# Mutational notes on a nanobody against an *Aeromonas caviae* IS200/IS605 family transposase

Target, IS200/IS605 family transposase from *Aeromonas caviae* (possibly one domain), numbered sequentially as shown: SRHAAYALHVHLVFITKYRKPILGDLHHASFSQCAAEVCRDFGAELKECDGEADHVHMLIEYAPTVQLSVLVISLKAVTSRRLRYDFLDLRGAYSKPVLWT

Starting nanobody (VHH), which serves as the baseline, also numbered sequentially: QVQLQESGGGSVQAGGSLRLSCVASGSVSGIYSVDWYRQAPGKQRELVAGISRDGTEYYGDFVKGRFTISRDNAKNTVYLQMDSLKPEDTAVYYCAAFVVGRETPPYDYWGHGTQVTVSS

Folding the sequences together gives this model.
Amino acid sequence: SRHAAYALHVHLVFITKYRKPILGDLHHASFSQCAAEVCRDFGAELKECDGEADHVHMLIEYAPTVQLSVLVISLKAVTSRRLRYDFLDLRGAYSKPVLWT
Amino acid sequence: QVQLQESGGGSVQAGGSLRLSCVASGSVSGIYSVDWYRQAPGKQRELVAGISRDGTEYYGDFVKGRFTISRDNAKNTVYLQMDSLKPEDTAVYYCAAFVVGRETPPYDYWGHGTQVTVSS
């Protein structure tokens, strides 16, 4: 048999700043692609990604060696940056370059 | 740690062209995107263009097709081709690298800037 590895799971919910209902289908698709890439860079896997206009929910599988706090901060920073660059309507939603609470 | 060196700035007449280069060195594997910003005296720094690791390009509204960002991964270099330059493009142009790593929070590294001057 192969060496056993622990698979840890976390549910993350990112809520838009002020809970503004600004996320559409294209935003969720871009978020999902971006978040999956970040997870892979950390040795983690994005298992589920969905949400509504004011939030995103993620189910992430990760190894015990992953620094979860760094992963969470990086997910927030990278996805905020990518979405604001890709979507003009999101650039106008907030005066500062922050998307998540 | 990432070090960035800009080059290619200088003086040019309106309508002319310049190509800026940004060479990255150090721990470059963590670079998620490279952006160009500019700042004229008395004005806020503003995004000119950027390119993400996956090749996605983005441009500030004022660019209107005049500038093109590109990169050469073998040289760890990002280029900004600036055509149809106007006196309003006069500014210091800065390269910035957004770095993501497993063990430290994400961080922006900045170059020292290169002067672009466009005379009428």

Structures and binding outcomes alike are computed estimates of interface quality, and no experiment stands behind them.

## T56D/E103T

In simulations of the complex with the target, the T56D/E103T variant is predicted to bind far less favorably than the baseline, which stays unchanged. In the baseline, T56 in CDR2 hydrogen-bonds to target R82, while E103 in CDR3 makes only slight contact with target Q67 and V70. The model gives no dependable placement for the variant, so the new contacts cannot be read. An acid at 56 might be expected to suit R82, but binder D54 already forms a salt bridge there, and target E37 and D86 add negative charge nearby. Extra acidity may therefore be unwelcome, although this pair alone does not show which mutation does the harm.

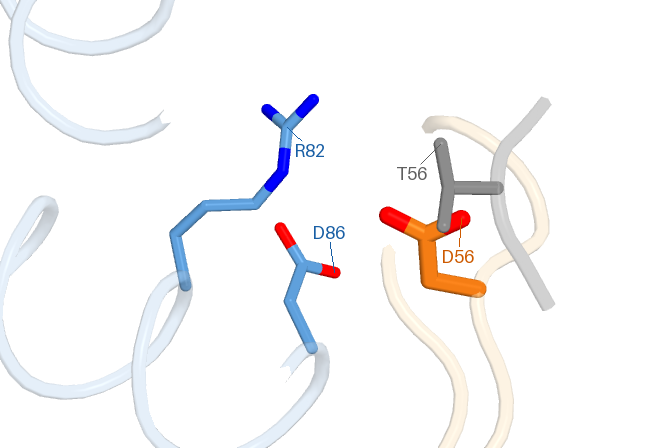
Close-up of T56D, with the old side chain in gray, the new one in orange and target residues R82 and D86 in blue. Here and below, any dashes link polar atoms that lie close in one sampled model; a bond that most other predictions lack is treated as absent in the text.

## P106V

P106V is predicted to be strongly unfavorable for binding, and the baseline is kept. P106 lies in CDR3 and packs against target I73, S74 and A77, a mostly apolar patch. Valine is also apolar, yet the variant has no reliable modelled pose from which to read its contacts. A plausible reason is that valine lacks proline's ring, which both fills space and stiffens the loop.

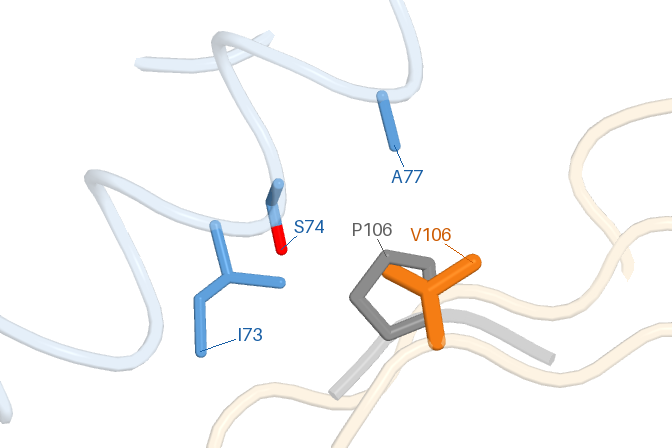
Close-up of P106V with target residues I73, S74 and A77.

## Y59R

Y59R appears to have no effect on predicted binding to the target, and the baseline carries on without it. Y59, in CDR2, sits at the margin of the interface, with only a faint contact to target R91. Arginine at 59 touches R91 just as lightly. Two positive side chains would not be expected to attract each other, but with so little contact the change in charge probably matters little.

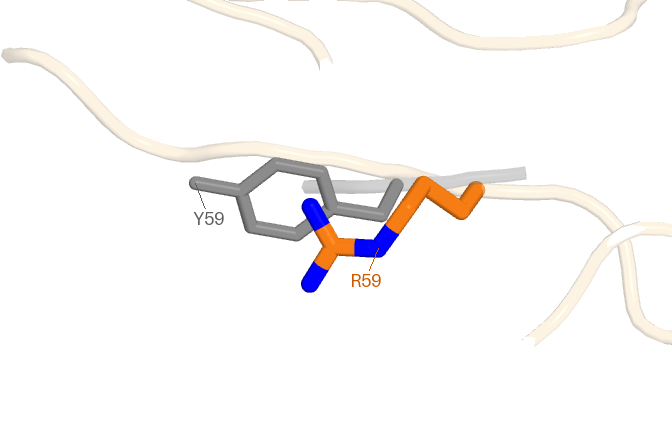
Close-up of Y59R, with no target residue near enough to be drawn.

## V100I/E103G

In simulations of the complex with the target, the V100I/E103G variant is predicted to bind less favorably than the baseline, so neither mutation is adopted. Both positions are in CDR3. V100 lightly touches target F42, S74 and V78; isoleucine packs more definitely on V78 but no longer reaches the other two. At 103, glycine keeps a slight contact with Q67 and loses the one with V70. Glycine may also loosen the loop, but the two mutations are not separated here, so the loss cannot be assigned to either.

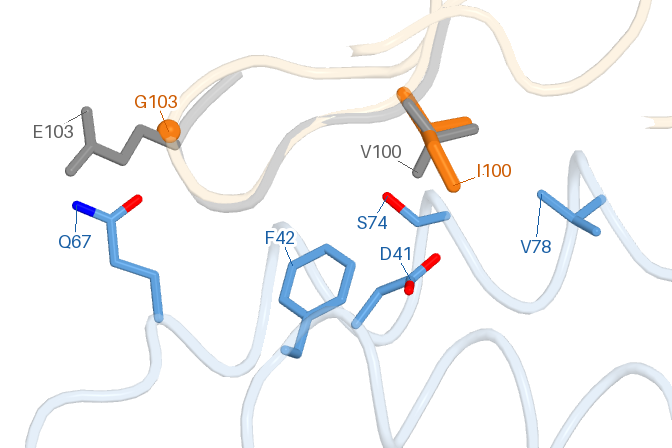
Close-up of V100I/E103G with target residues D41, F42, Q67, S74 and V78.

## Y58W

Y58W is predicted to be neutral for binding, and the baseline remains as it was. Y58, in CDR2, packs on target Y85, and tryptophan does the same. Both side chains are large and aromatic, which probably explains why the exchange makes little difference.

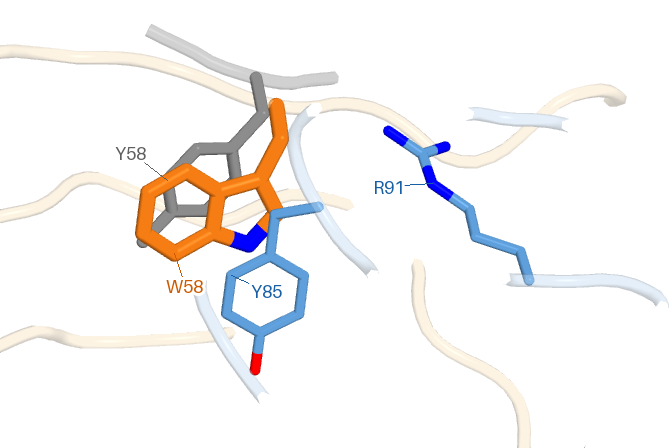
Close-up of Y58W with target residues Y85 and R91.

## P106E

P106E appears to impair predicted binding to the target severely, and P106 is retained. The mutation puts a negatively charged side chain where proline packs on target I73, S74 and A77. No trustworthy pose emerges for the variant. The likely problem is that I73 and A77 offer the carboxylate nothing to pair with, so burying it there would be costly.

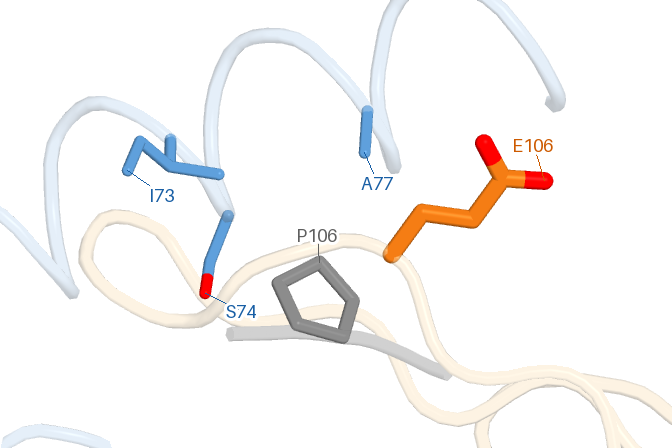
Close-up of P106E, laid onto the earlier design's pose, with target residues I73, S74 and A77.

## G101T

In simulations of the complex with the target, the G101T variant is predicted to bind more favorably than the baseline, and T101 is carried forward. The residue sits in CDR3, near target F42, V70 and S74. Its contacts with all three are slight before the mutation and equally slight after it, so they do not explain the gain. One possibility is that threonine, which is less flexible than glycine, helps hold the loop in a shape suited to binding.

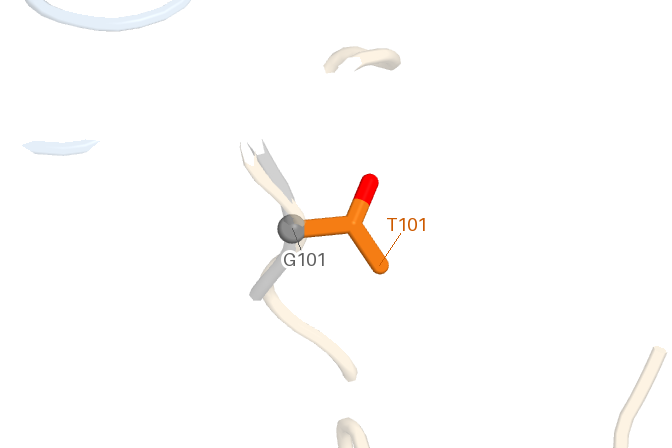
Close-up of G101T, with no target residue near enough to be drawn.

## V34T/T101G

V34T/T101G is predicted to be unfavorable for binding, so the baseline keeps V34 and T101. V34, in CDR1, has no lasting contact with the target, and neither does the threonine that replaces it. T101G restores the original glycine, again with only slight contacts to target F42, V70 and S74. The result agrees with the earlier preference for threonine at 101, but V34T may contribute too, and the contacts do not settle the matter.

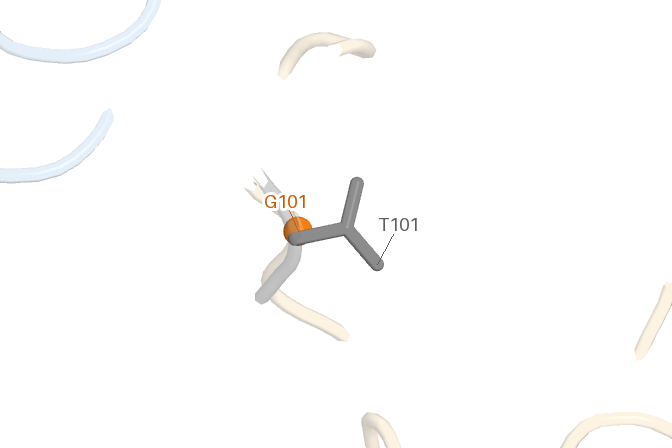
Close-up of T101G, with no target residue near enough to be drawn.

## Y32F

Y32F appears to have no effect on predicted binding to the target, and Y32 stays in the baseline. This CDR1 tyrosine packs on target V78. Phenylalanine keeps that packing and also lies against target E37. The two side chains differ only by a hydroxyl group, so the aromatic ring probably supplies most of what this position offers.

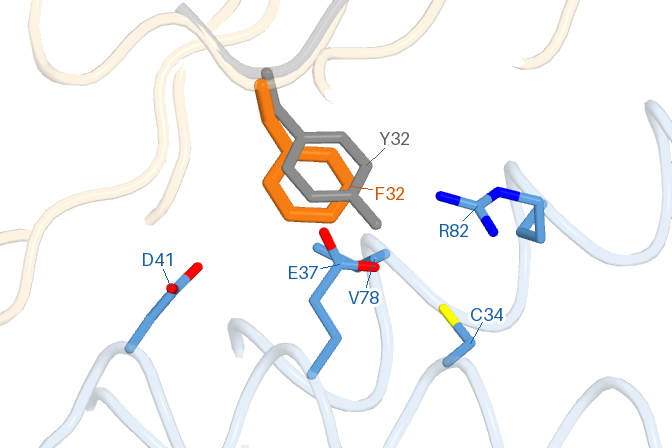
Close-up of Y32F with target residues C34, E37, D41, V78 and R82.

## E103T

In simulations of the complex with the target, the E103T variant is predicted to bind about as favorably as the baseline, which is left unchanged. E103 makes slight contact with target Q67 and V70, whereas threonine packs more firmly on Q67 alone. The negative charge seems to do little here, since neither target residue is charged. Because E103T is tolerated on its own, T56D becomes the likelier source of the loss predicted for T56D/E103T, although that pair was built on a baseline with G101.

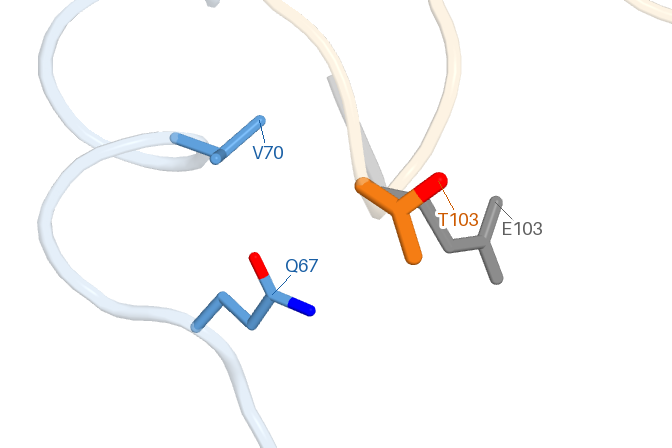
Close-up of E103T with target residues Q67 and V70.

## R102P/E103T

R102P/E103T is predicted to be favorable for binding, and both mutations enter the baseline. In CDR3, the R102 side chain hydrogen-bonds to the backbone of target D41 and F42 and packs on F42. Proline gives up the hydrogen bonds but keeps the packing. T103 touches Q67 and V70 only slightly, much as E103 did. Since E103T alone is neutral on this same baseline, the gain seems to depend on R102P, at least with T103 beside it. Proline's rigidity may compensate for the lost hydrogen bonds.

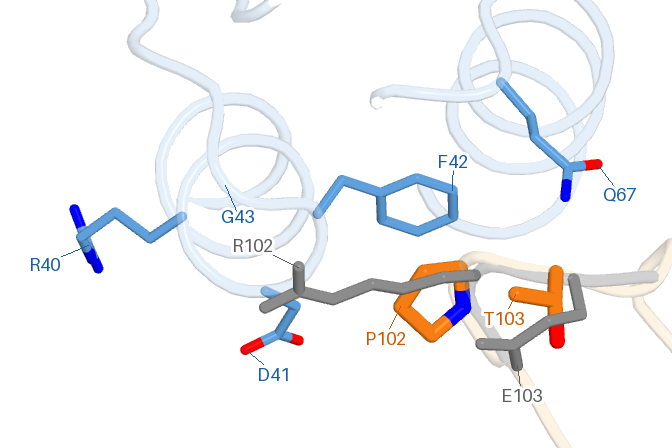
Close-up of R102P/E103T with target residues R40, D41, F42, G43 and Q67.

## Y32G

Y32G appears to impair predicted binding to the target severely, and Y32 is kept. In the current baseline, Y32 hydrogen-bonds to target E37 and packs on V78; glycine has no steady contact with the target. The disturbance spreads into CDR2, where R53 loses a salt bridge with E37 and T56 loses both its hydrogen bond to R82 and its packing there. Phenylalanine was tolerated at 32, so the missing ring is a likelier cause than the missing hydroxyl.

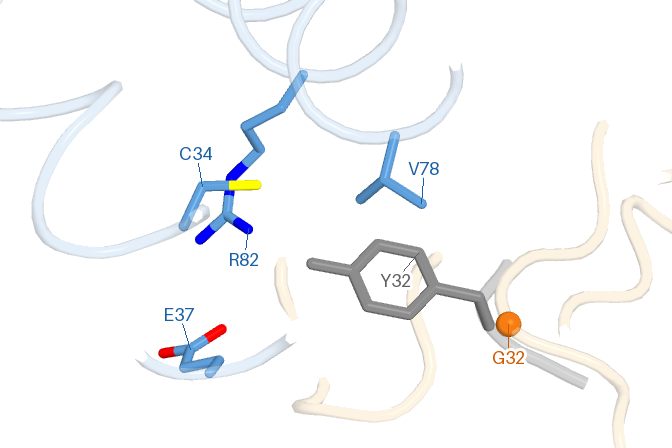
Close-up of Y32G with target residues C34, E37, V78 and R82.

## P106L

In simulations of the complex with the target, the P106L variant is predicted to bind far less favorably than the baseline, which retains P106. Leucine is apolar, as are target I73 and A77, yet the model finds no dependable pose. With valine also disfavored here, apolar character alone does not seem to be enough. The proline's compact ring and its restraint on the loop probably both count.

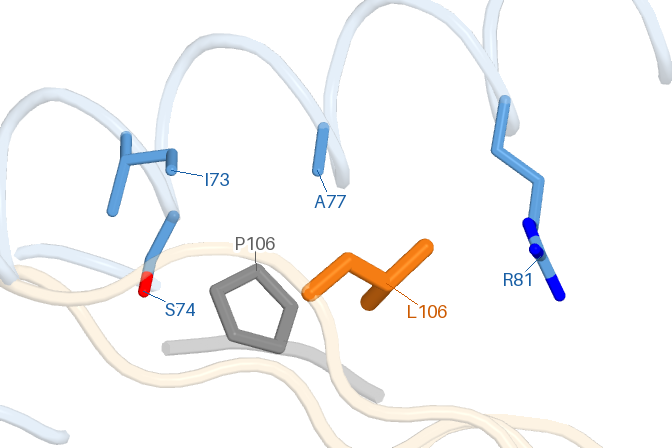
Close-up of P106L, laid onto the earlier design's pose, with target residues I73, S74, A77 and R81.

## F98M

F98M is predicted to be unfavorable for binding, and F98 remains in the baseline. This CDR3 phenylalanine packs on target A77, V78 and R81. Methionine packs on the same three residues, so the contacts do not account for the loss. Methionine is apolar but flexible and not aromatic, and it may fill the space less well than a rigid ring.

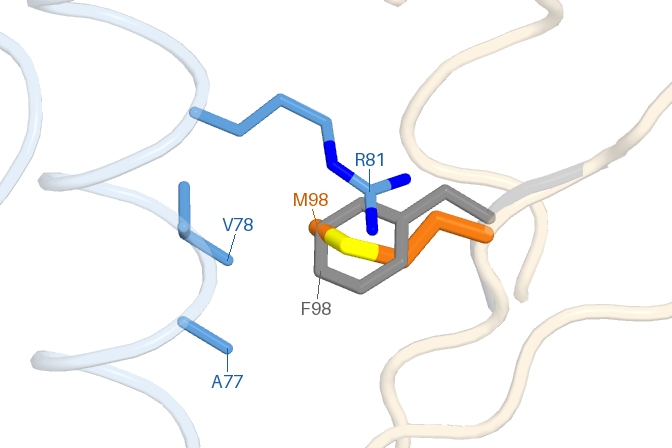
Close-up of F98M with target residues A77, V78 and R81.

## F98Y

F98Y appears to impair predicted binding to the target, so the baseline does not change. Tyrosine keeps the aromatic ring but packs only on target R81, losing A77 and V78. Elsewhere, Y32 gains a hydrogen bond to R82 and P105 packs on I73, while Y59 loses a backbone hydrogen bond to R91, V100 its packing on F42, and P106 its packing on I73. The added hydroxyl is probably a poor match for the apolar surface around A77 and V78.

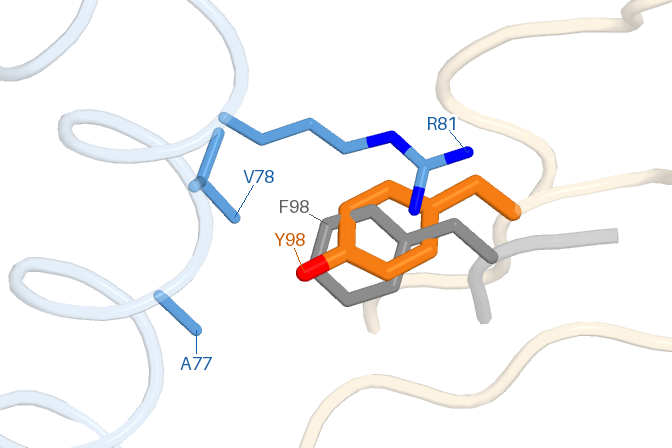
Close-up of F98Y with target residues A77, V78 and R81.

## S52Y

In simulations of the complex with the target, the S52Y variant is predicted to bind more favorably than the baseline, and Y52 is carried forward. S52, in CDR2, only grazes target R82. Tyrosine packs on R82 and D86 and hydrogen-bonds to D86. Y32 also gains a hydrogen bond to R82, while T56 loses its hydrogen bond and packing there and V100 its packing on F42. The larger, aromatic side chain with a polar tip probably more than repays those losses.

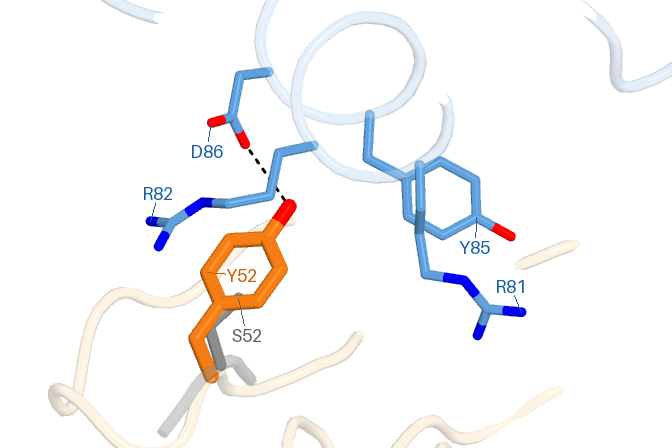
Close-up of S52Y with target residues R81, R82, Y85 and D86.

## F98R

F98R is predicted to be strongly unfavorable for binding, and F98 is retained. The mutation puts a positively charged side chain where phenylalanine packs on target A77, V78 and R81, and the variant has no reliable modelled pose. Arginine would bring like charge towards R81 and polarity to an apolar surface, either of which could explain the result.

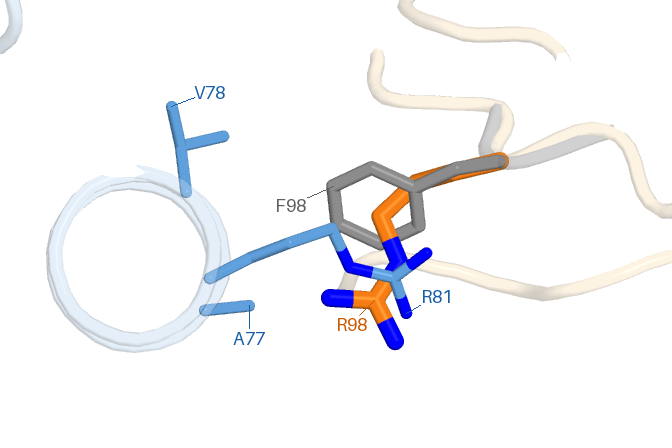
Close-up of F98R, laid onto the earlier design's pose, with target residues A77, V78 and R81.

## Final design

The best design overall is the S52Y variant, which also carries G101T, R102P and E103T. It is predicted to bind far more favorably than the starting nanobody, through a confidently modelled interface.

Final nanobody: QVQLQESGGGSVQAGGSLRLSCVASGSVSGIYSVDWYRQAPGKQRELVAGIYRDGTEYYGDFVKGRFTISRDNAKNTVYLQMDSLKPEDTAVYYCAAFVVTPTTPPYDYWGHGTQVTVSS

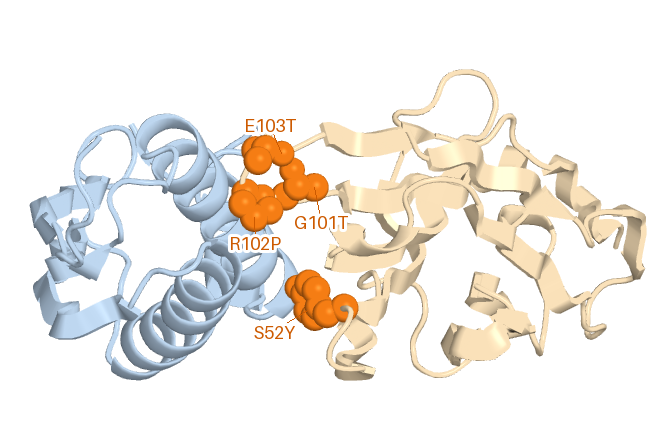
The whole final complex, with the target in pale blue, the binder in pale orange and the side chains that differ from the start as orange spheres.

## What this target wants from a binder

The predictions favor an aromatic and apolar core framed by matched charges. Binder position 98 is best served by phenylalanine against target A77, V78 and R81; methionine and tyrosine weaken the predicted interface, and arginine does so severely. Position 106 calls for proline against I73, S74 and A77, since valine, leucine and glutamate are all strongly disfavored in the model. Position 32 needs an aromatic ring beside V78, with or without the hydroxyl, and 58 accepts tyrosine or tryptophan against Y85. At 52, tyrosine is favored over serine, probably for its contacts with R82 and D86.

Around this core, the final model pairs binder D35 and D108 with target R81, D54 with R82, D61 with R91, and R53 with E37 and D41. None of these charged binder residues was varied, so their importance is inferred from contacts alone.

In CDR3, threonine is favored over glycine at 101, and proline over arginine at 102 when T103 is present. Position 103 tolerates glutamate or threonine, and 59 tolerates tyrosine or arginine. An acid at 56 is best avoided, though it was tried only alongside E103T. The evidence on V34T, V100I and E103G stays unresolved, because each was tested only in a pair.